# Substitutions in a nanobody designed against an Imm33 domain protein

The target is an immunity protein Imm33 domain-containing protein from Actinomycetes, and the sequence used here may be one domain of it.

Target sequence: MEFIPNAGACLATLNVINRTGVVRWMVRVPSQMPADNGWQIMSHLDTTEYLNDLANWQIVDFNDLCAIEPALIGIWDMPVGSDLQIVRDDRIRIFDTPTGREIPVEAWYVPPDKRA

Starting nanobody (VHH): QVQLVESGGGMVQPGGSLRLSCAASGFIFIIYSMSWVRRAPGKGPEWVSTITSFFGFTSYAESVEGRFTISRDNAKNTLYLQMNSLKPEDTALYYCAKHRHTYDPHDYDYWGQGTQVTVSS

Backbone model:
């Protein structure tokens, strides 16, 4: 279950980890420790009050979240400061929150074993 | 609307203590690093202390290390600065500052109005 070599760990809400909600909102911040890849993964159910309670977050392997939501593979190498949303209509689409522009599939990260 | 409101300043004699508070609203507090910055009379801004998002790692300016303690209560959207062993040179207007999500450790996008700390003998 390794989609991305050396992807490290990230923070995700319990609604994501327990599959109570679906992944909706992803923000990348500066890493605070070697294993931390800086991603923060939130669900469509997560209110402001829920998000501000540390008890609703856990440190998890990024590849484990990719198994829950494969679209996360595509955001892997997007830079610190990224603020992204997933939309699910006739297909999965990823949007830059500040501009509202879609991230084209051509810009999505592709794992090394899928390139050849 | 992002809002930061500092409180807890006042007059104190050298060697005294004060605890500053910053009430934050209008953003998801836990995902942002926060700082205290001070401005002494006639001087530019001086970084005092930072506490990171989530993990709460702390750092301090050399001039305050060992005397000041930064902390946060994410459930209450509040940032704190415990100031012990205060010196006259700590006299300043103290601001709560919210970080942007960038590599620049002093890239702030919002500041409070400040709370005055005066240390005089």
């Amino acid at each position: 279950m390794e989609f991305i070599p050396n992807a490290g760990a990230c923070l995700a809400t319990l609604n994501v980890i327990n599959r109570t909600g679906v992944v909706r909102w992803m923000v990348r911040v500066p890493s605070q420790m070697p294993a931390d890849n800086g991603w923060q993964i939130m669900s469509h159910l997560d209110t402001t009050e829920y998000l501000n309670d540390l008890a609703n977050w856990q440190i998890v392997d990024f590849n484990d979240l990719c198994a829950i939501e494969p679209a996360l593979i595509g955001i892997w190498d997007m830079p610190v400061g990224s603020d992204l949303q997933i939309v699910r209509d006739d297909r999965i689409r990823i949007f830059d929150t500040p501009t509202g522009r879609e991230i084209p599939v051509e810009a999505w990260y592709v794992p090394p074993d899928k390139r050849a | 609307q992002v809002q930061l409101v500092e409180s807890g300043g006042g007059m104190v004699q050298p060697g005294g203590s004060l605890r500053l508070s910053c009430a934050a609203s209008g953003f998801i507090f836990i995902i942002y690093s926060m700082s205290w910055v001070r401005r002494a009379p006639g001087k530019g801004p001086e970084w005092v202390s930072t506490i990171t998002s989530f993990f709460g790692f702390t750092s301090y300016a050399e001039s305050v290390e060992g005397r000041f303690t930064i902390s946060r209560d994410n459930a209450k959207n509040t940032l704190y600065l415990q100031m012990n062993s205060l010196k006259p040179e700590d006299t300043a207007l103290y601001y709560c500052a919210k970080h942007r999500h960038t590599y620049d450790p002093h890239d702030y996008d919002y500041w409070g109005q400040g709370t005055q700390v005066t240390v005089s003998s």

Residues are numbered sequentially along each chain. The target's site centres on strands bearing the hydrophobic residues L11, W25, V29, M42, W57 and I59, along with the polar Q40. Loops add Q32, M33, L54 and V80, and a helix adds L51 and N52.

At the start, the binder's CDR1 loop lies against that helix, CDR2 covers the area around target L11 and Q32, and CDR3 reaches target V29 and V80. All structures here are computed, and every binding outcome is inferred from them rather than measured. Each design is made from the running best and compared with it, beginning with the starting nanobody.

## Design 1: F54N

Binder F54, in CDR2, rests against target L11, Q40 and W57. This substitution exchanges its ring for the small amide of asparagine.

The modelled interaction gets much weaker, and the variant has no reliable placement on the target. Asparagine probably cannot replace the nonpolar surface that the ring offers to target L11 and W57.

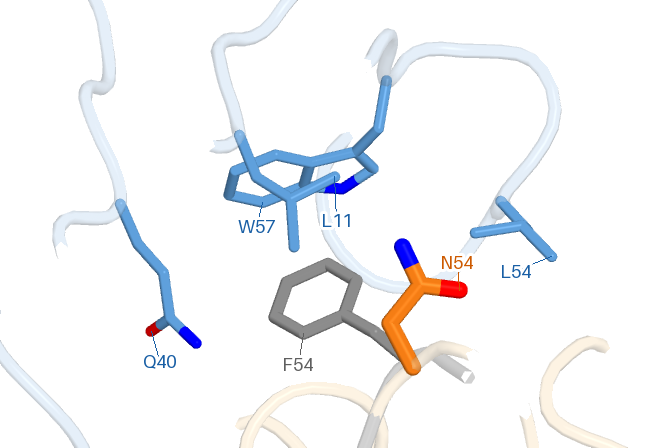
F54N, laid onto the earlier design's pose, with the old side chain gray, the new one orange, and target L11, Q40, L54 and W57 blue. These views use one predicted model apiece and draw its polar contacts as dashes; the text follows the consensus of the predictions, so the two can differ.

## Design 2: F55D

The next CDR2 residue, F55, lies among target L11, Q32, M33 and I59. Here it becomes a negatively charged aspartate.

By the model, this design is far less likely to bind. No trustworthy pose emerges, but a plausible cause is the cost of stripping water from a charge to set it against largely hydrophobic neighbours.

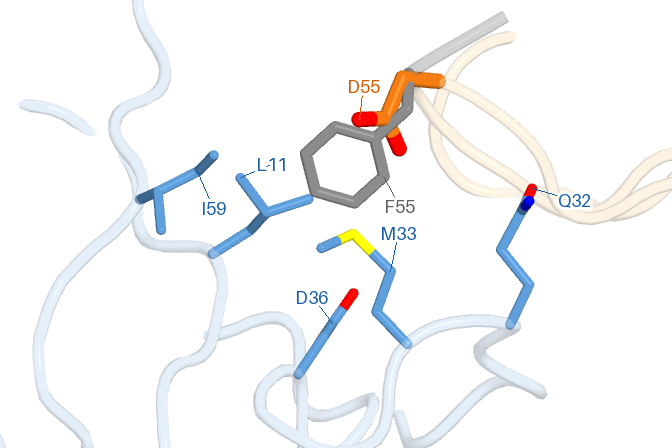
F55D with target L11, Q32, M33, D36 and I59.

## Design 3: F55N

Asparagine, shaped like aspartate but neutral, now replaces the same binder ring beside target L11, M33 and I59.

This is predicted to diminish binding sharply, and the pose is again uncertain. Charge alone therefore seems not to explain the aspartate result, since both substitutions remove a large hydrophobic group.

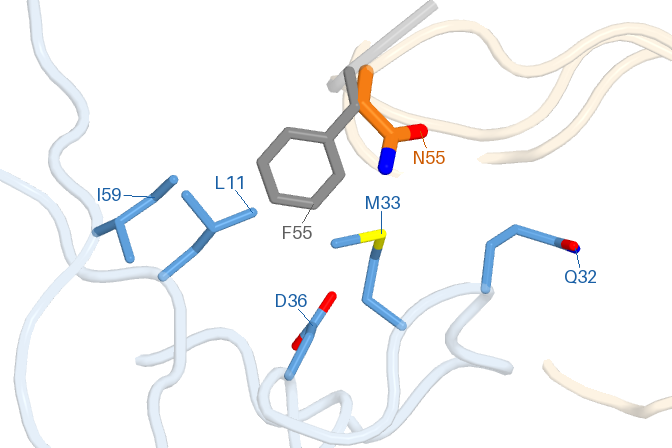
F55N with target L11, Q32, M33, D36 and I59.

## Design 4: I28K

In CDR1, binder I28 leans on target W25 and L51. Lysine puts a flexible, positively charged chain in its place.

Predicted binding falls steeply, leaving no dependable structure to inspect. Lysine does have a hydrocarbon stem, but this patch probably prefers a compact, wholly nonpolar partner.

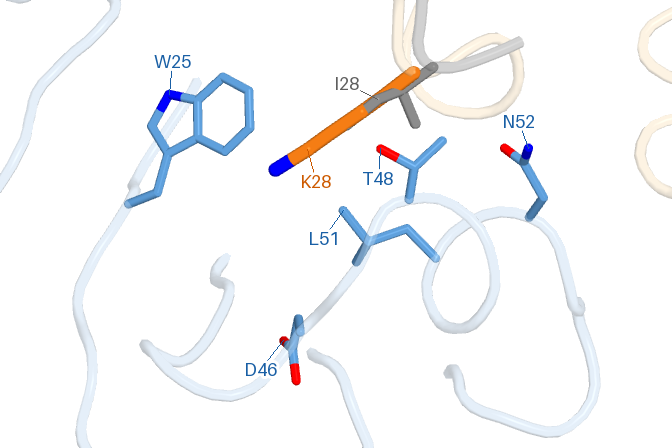
I28K near target W25, D46, T48, L51 and N52.

## Design 5: F55I

Binder F55, which touches target L11, Q32, M33 and I59, becomes isoleucine. The side chain is still hydrophobic, but smaller and branched near the backbone.

The modelled interaction gets weaker, though less so than with aspartate or asparagine. The binder cannot be placed with confidence. Together, these variants suggest that hydrophobicity supplies part of what position 55 needs, and that the ring's size or flatness also matters.

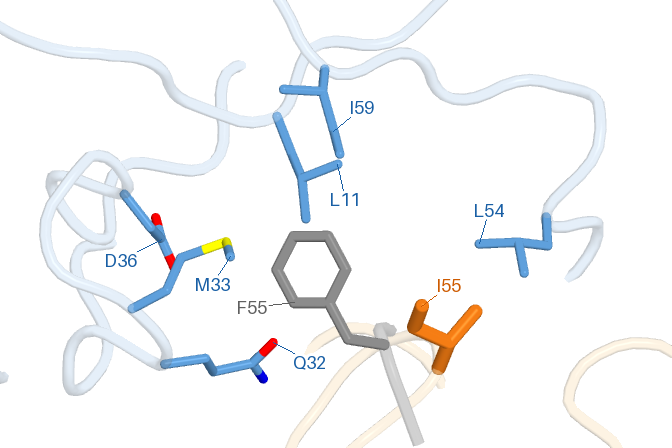
F55I among target L11, Q32, M33, D36, L54 and I59.

## Design 6: F57L

Another CDR2 ring, binder F57, covers target Q32 and M33. It is replaced by leucine.

The design is less likely to bind, by the model, and its pose is unresolved. A broad aromatic face may cover these long, flexible target side chains better than leucine's forked tip does.

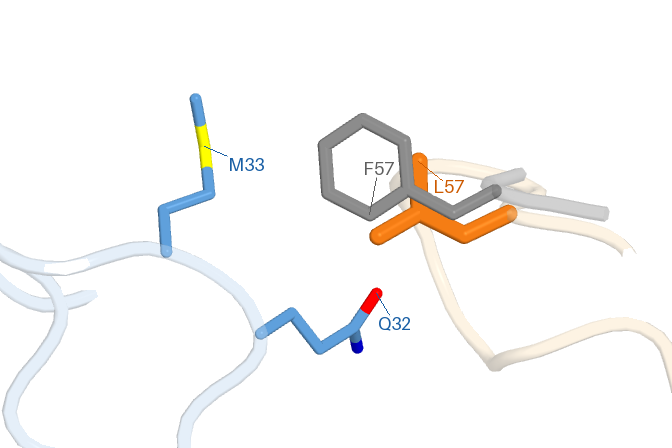
F57L beside target Q32 and M33.

## Design 7: T102L

In CDR3, binder T102 only grazes target P30. Leucine removes its hydroxyl and adds nonpolar bulk.

The substitution is predicted to diminish binding. With no settled pose the cause is unclear, although a position at the rim of the interface may offer leucine no pocket to fill.

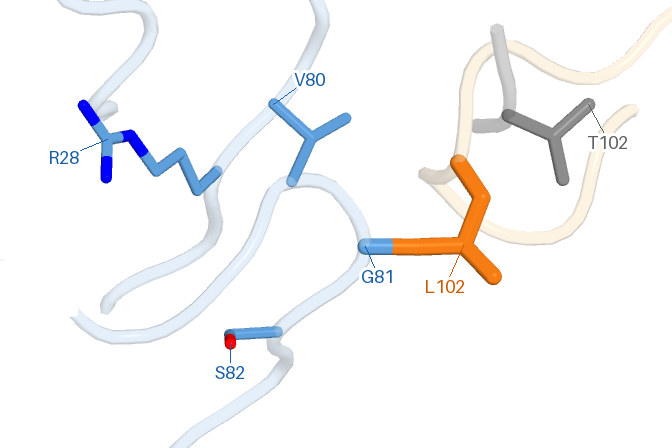
T102L near target R28, V80, G81 and S82.

## Design 8: H101F

Binder H101, also in CDR3, sits against target V29. Phenylalanine gives this position a larger, less polar ring.

Predicted binding is about unchanged, so the starting nanobody remains the running best. F101 touches target V27, V29, G81 and D83, and its backbone hydrogen-bonds to that of G81. Binder I31 also reaches target W57. The contacts do not explain why these additions bring no clear gain.

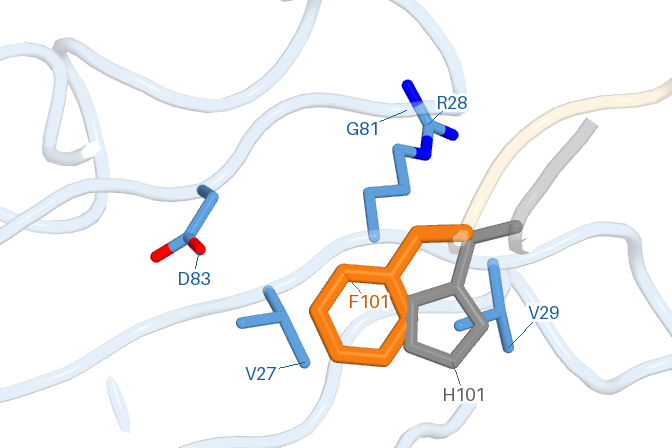
H101F with target V27, R28, V29, G81 and D83.

## Design 9: H101P

The same binder histidine, next to target V29, now becomes proline, whose ring closes onto the backbone.

The modelled interaction gets stronger, and H101P is carried forward in the new running best. P101 keeps the contact with target V29, while binder I31 gains one with target M42. Proline restricts backbone rotation, so it may hold CDR3 in a shape that suits the site while still giving the valine a nonpolar partner.

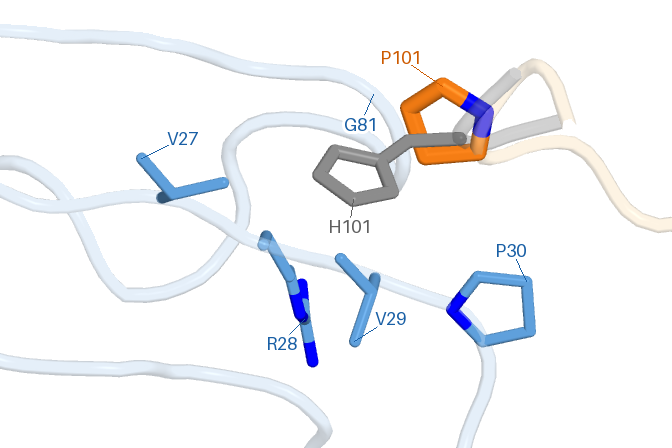
H101P with target V27, R28, V29, P30 and G81.

## Design 10: F54V

In the running best, binder F54 meets target L11, Q40 and W57, as well as the target's own L54. Valine is a much shorter hydrophobic replacement.

By the model, binding becomes less likely. V54 retains target L11 and W57 but loses target Q40 and L54. In CDR1, I30 gains target L51 and W57, and I31 gains target W25. Valine seems too short to fill its space, and the additions elsewhere apparently do not compensate.

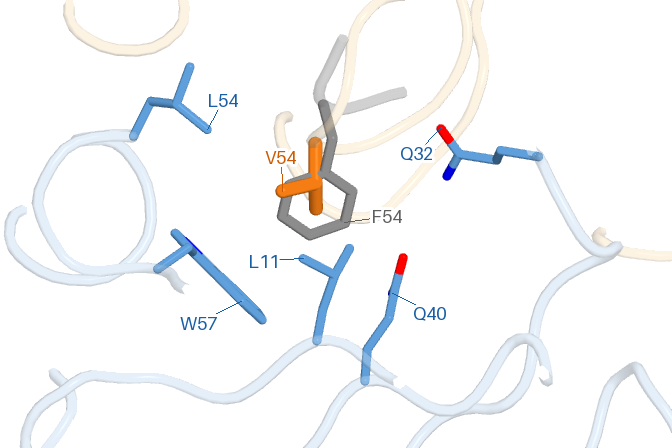
F54V among target L11, Q32, Q40, L54 and W57.

## Design 11: T102V

Binder T102 still makes only glancing contact with target P30. Valine keeps its branched shape but swaps the hydroxyl for a methyl group.

The modelled interaction weakens, and no reliable pose is found. Because size hardly changes, the result hints that polarity matters here, perhaps for contact with water or with the loop itself.

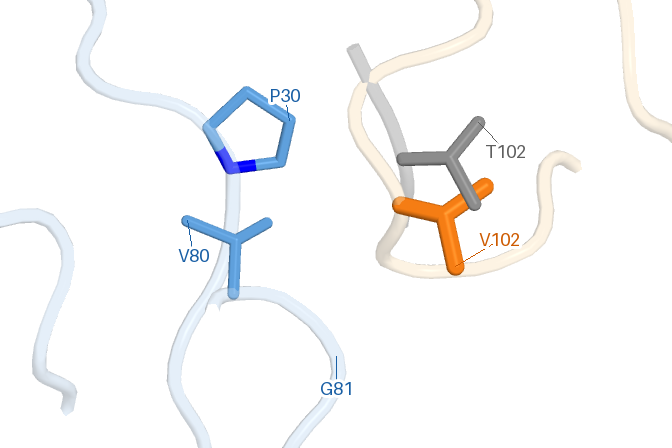
T102V near target P30, V80 and G81.

## Design 12: T102S

Serine makes the complementary change to binder T102 beside target P30, keeping the hydroxyl and dropping the methyl.

This is predicted to boost binding, and the running best becomes H101P+T102S. S102 merely brushes target P30 and V80, so direct packing explains little. A small, unbranched polar residue may simply fit this part of CDR3 with less strain.

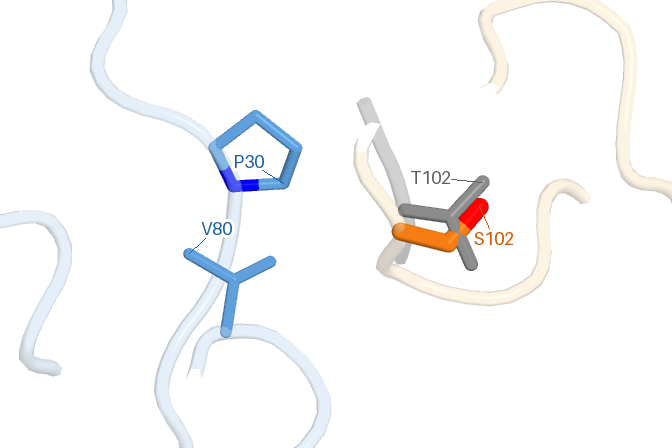
T102S beside target P30 and V80.

## Design 13: F54Y

Back in CDR2, F54 contacts target L11, Q40 and W57. Tyrosine adds a hydroxyl at the tip of its ring.

The design is much less likely to bind, by the model. Yet Y54 keeps those partners, touches target L54 and forms a hydrogen bond to target Q40, so the contacts do not account for the loss. Crowding or partial burial of the hydroxyl may cost more than the hydrogen bond returns.

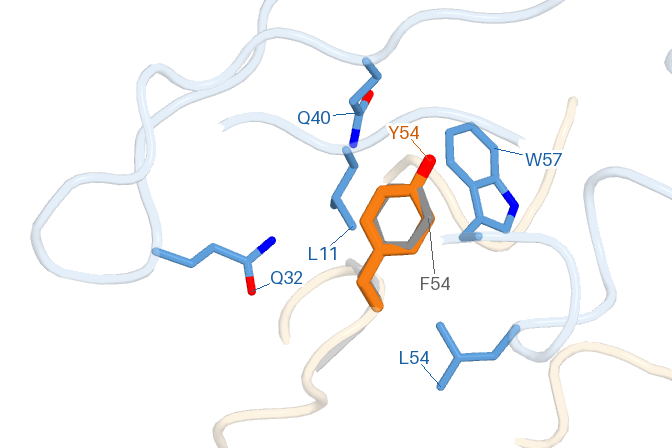
F54Y among target L11, Q32, Q40, L54 and W57.

## Design 14: P101T

Binder P101 rests on target V29. Threonine is similar in size, but it is polar and leaves the backbone freer.

The modelled interaction gets far weaker, with no convincing placement of the binder. This fits the idea that proline shapes CDR3. Histidine and phenylalanine also lack that constraint, but their rings may offer packing that threonine cannot.

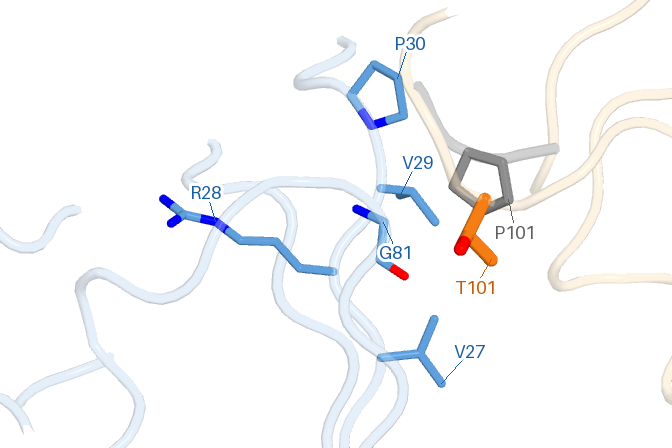
P101T with target V27, R28, V29, P30 and G81.

## Design 15: S102G

Binder S102 lightly touches target P30 and V80. Glycine removes the side chain altogether.

The change is predicted to diminish binding. G102 skims target P30, V80 and G81, while binder P101 shifts from target V29 to V27, and binder I31 trades target M42 for W25 and W57. Losing the hydroxyl and loosening the backbone may both alter how the nanobody sits, so smallness alone seems insufficient.

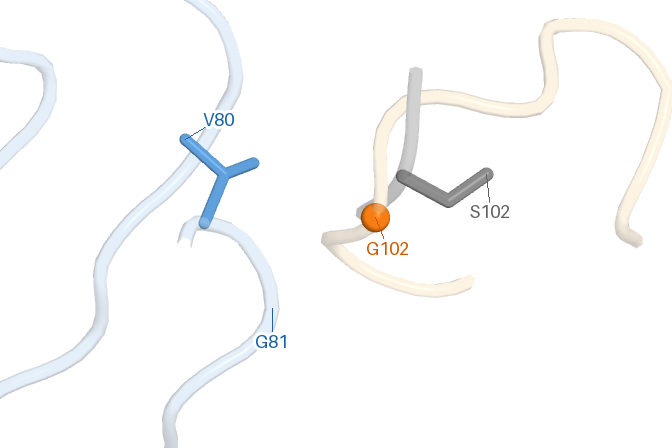
S102G beside target V80 and G81.

## Design 16: F54L

Leucine now replaces binder F54 against target L11, Q40 and W57. It is nonpolar, and its reach falls between those of valine and phenylalanine.

By the model, this design is more likely to bind, making H101P+T102S+F54L the running best. Binder L54 keeps the ring's partners. In addition, binder S53 gains a hydrogen bond to target Q40, and binder I31 meets target W25 and W57. Leucine probably fills the hydrophobic space while letting its neighbours settle closer.

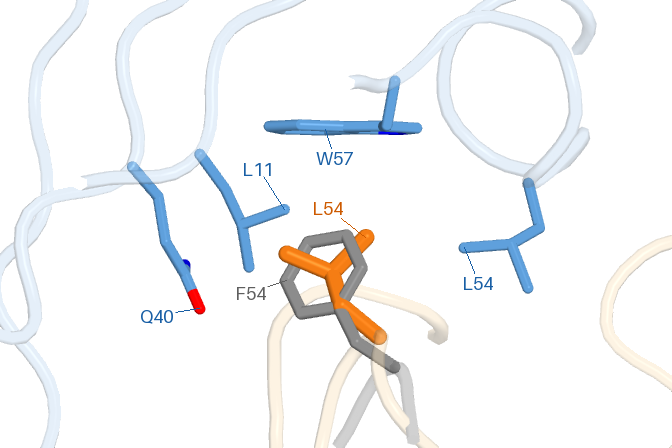
F54L among target L11, Q40, L54 and W57.

## Design 17: Y103F

In CDR3, binder Y103 lies against target V80. Phenylalanine removes only its hydroxyl.

Predicted binding drops greatly. F103 still lies against target V80, so the contacts leave this result unexplained. The hydroxyl might support the loop's conformation or keep an exposed edge of the ring compatible with water.

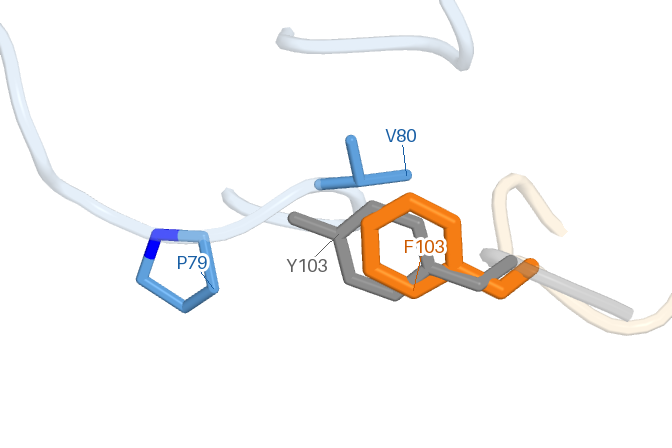
Y103F beside target P79 and V80.

## Design 18: S102V

Binder S102, at the fringe of target P30 and V80, becomes the branched, nonpolar valine.

The modelled interaction gets much weaker, and the pose is no longer well defined. As when valine replaces threonine, the likely lesson is that this position prefers a small polar side chain.

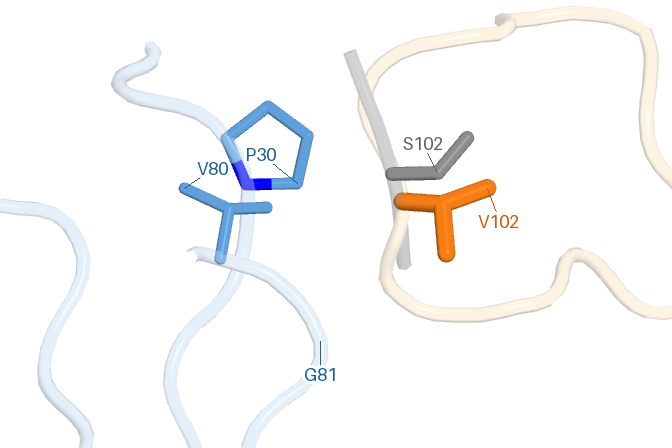
S102V near target P30, V80 and G81.

## The final design

The overall best is F54L+H101P+T102S. By the model, it is far more likely to bind than the starting nanobody, although confidence in its predicted interface is only moderate.

Final sequence: QVQLVESGGGMVQPGGSLRLSCAASGFIFIIYSMSWVRRAPGKGPEWVSTITSLFGFTSYAESVEGRFTISRDNAKNTLYLQMNSLKPEDTALYYCAKHRPSYDPHDYDYWGQGTQVTVSS

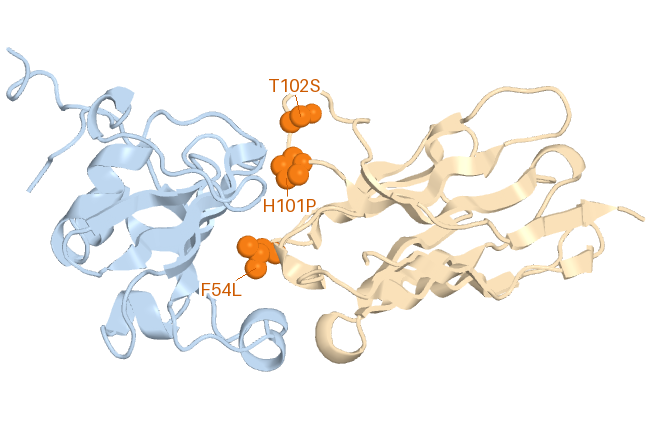
The whole final complex, with the target pale blue, the binder pale orange, and the side chains changed by F54L+H101P+T102S as orange spheres.

## What this target wants from a binder

The predictions favor a hydrophobic CDR2 with closely matched shapes. At binder position 54, facing target L11, Q40 and W57, leucine does best, while the shorter valine and especially the polar groups of asparagine and tyrosine are disfavored. Positions 55 and 57 favor phenylalanine against target Q32 and M33, and polar replacements at 55 are particularly costly. Binder T52 and S53 hydrogen-bond to target Q32, and S53 also to Q40, though neither position is varied here.

In CDR1, the predictions favor isoleucine over lysine at position 28, beside target W25 and L51. Binder I31 lies against target W25, M42 and W57, while binder I30 and the framework residue N77 hydrogen-bond to target N52. The preferences of these latter positions remain untested.

In CDR3, the predictions favor proline at 101 against target V29, serine at 102, and tyrosine, hydroxyl included, at 103 against target V80. They argue against threonine at 101 and against leucine, valine or glycine at 102. Throughout the site, side-chain fit, and probably loop shape, appear to matter more to predicted binding than simply adding contacts.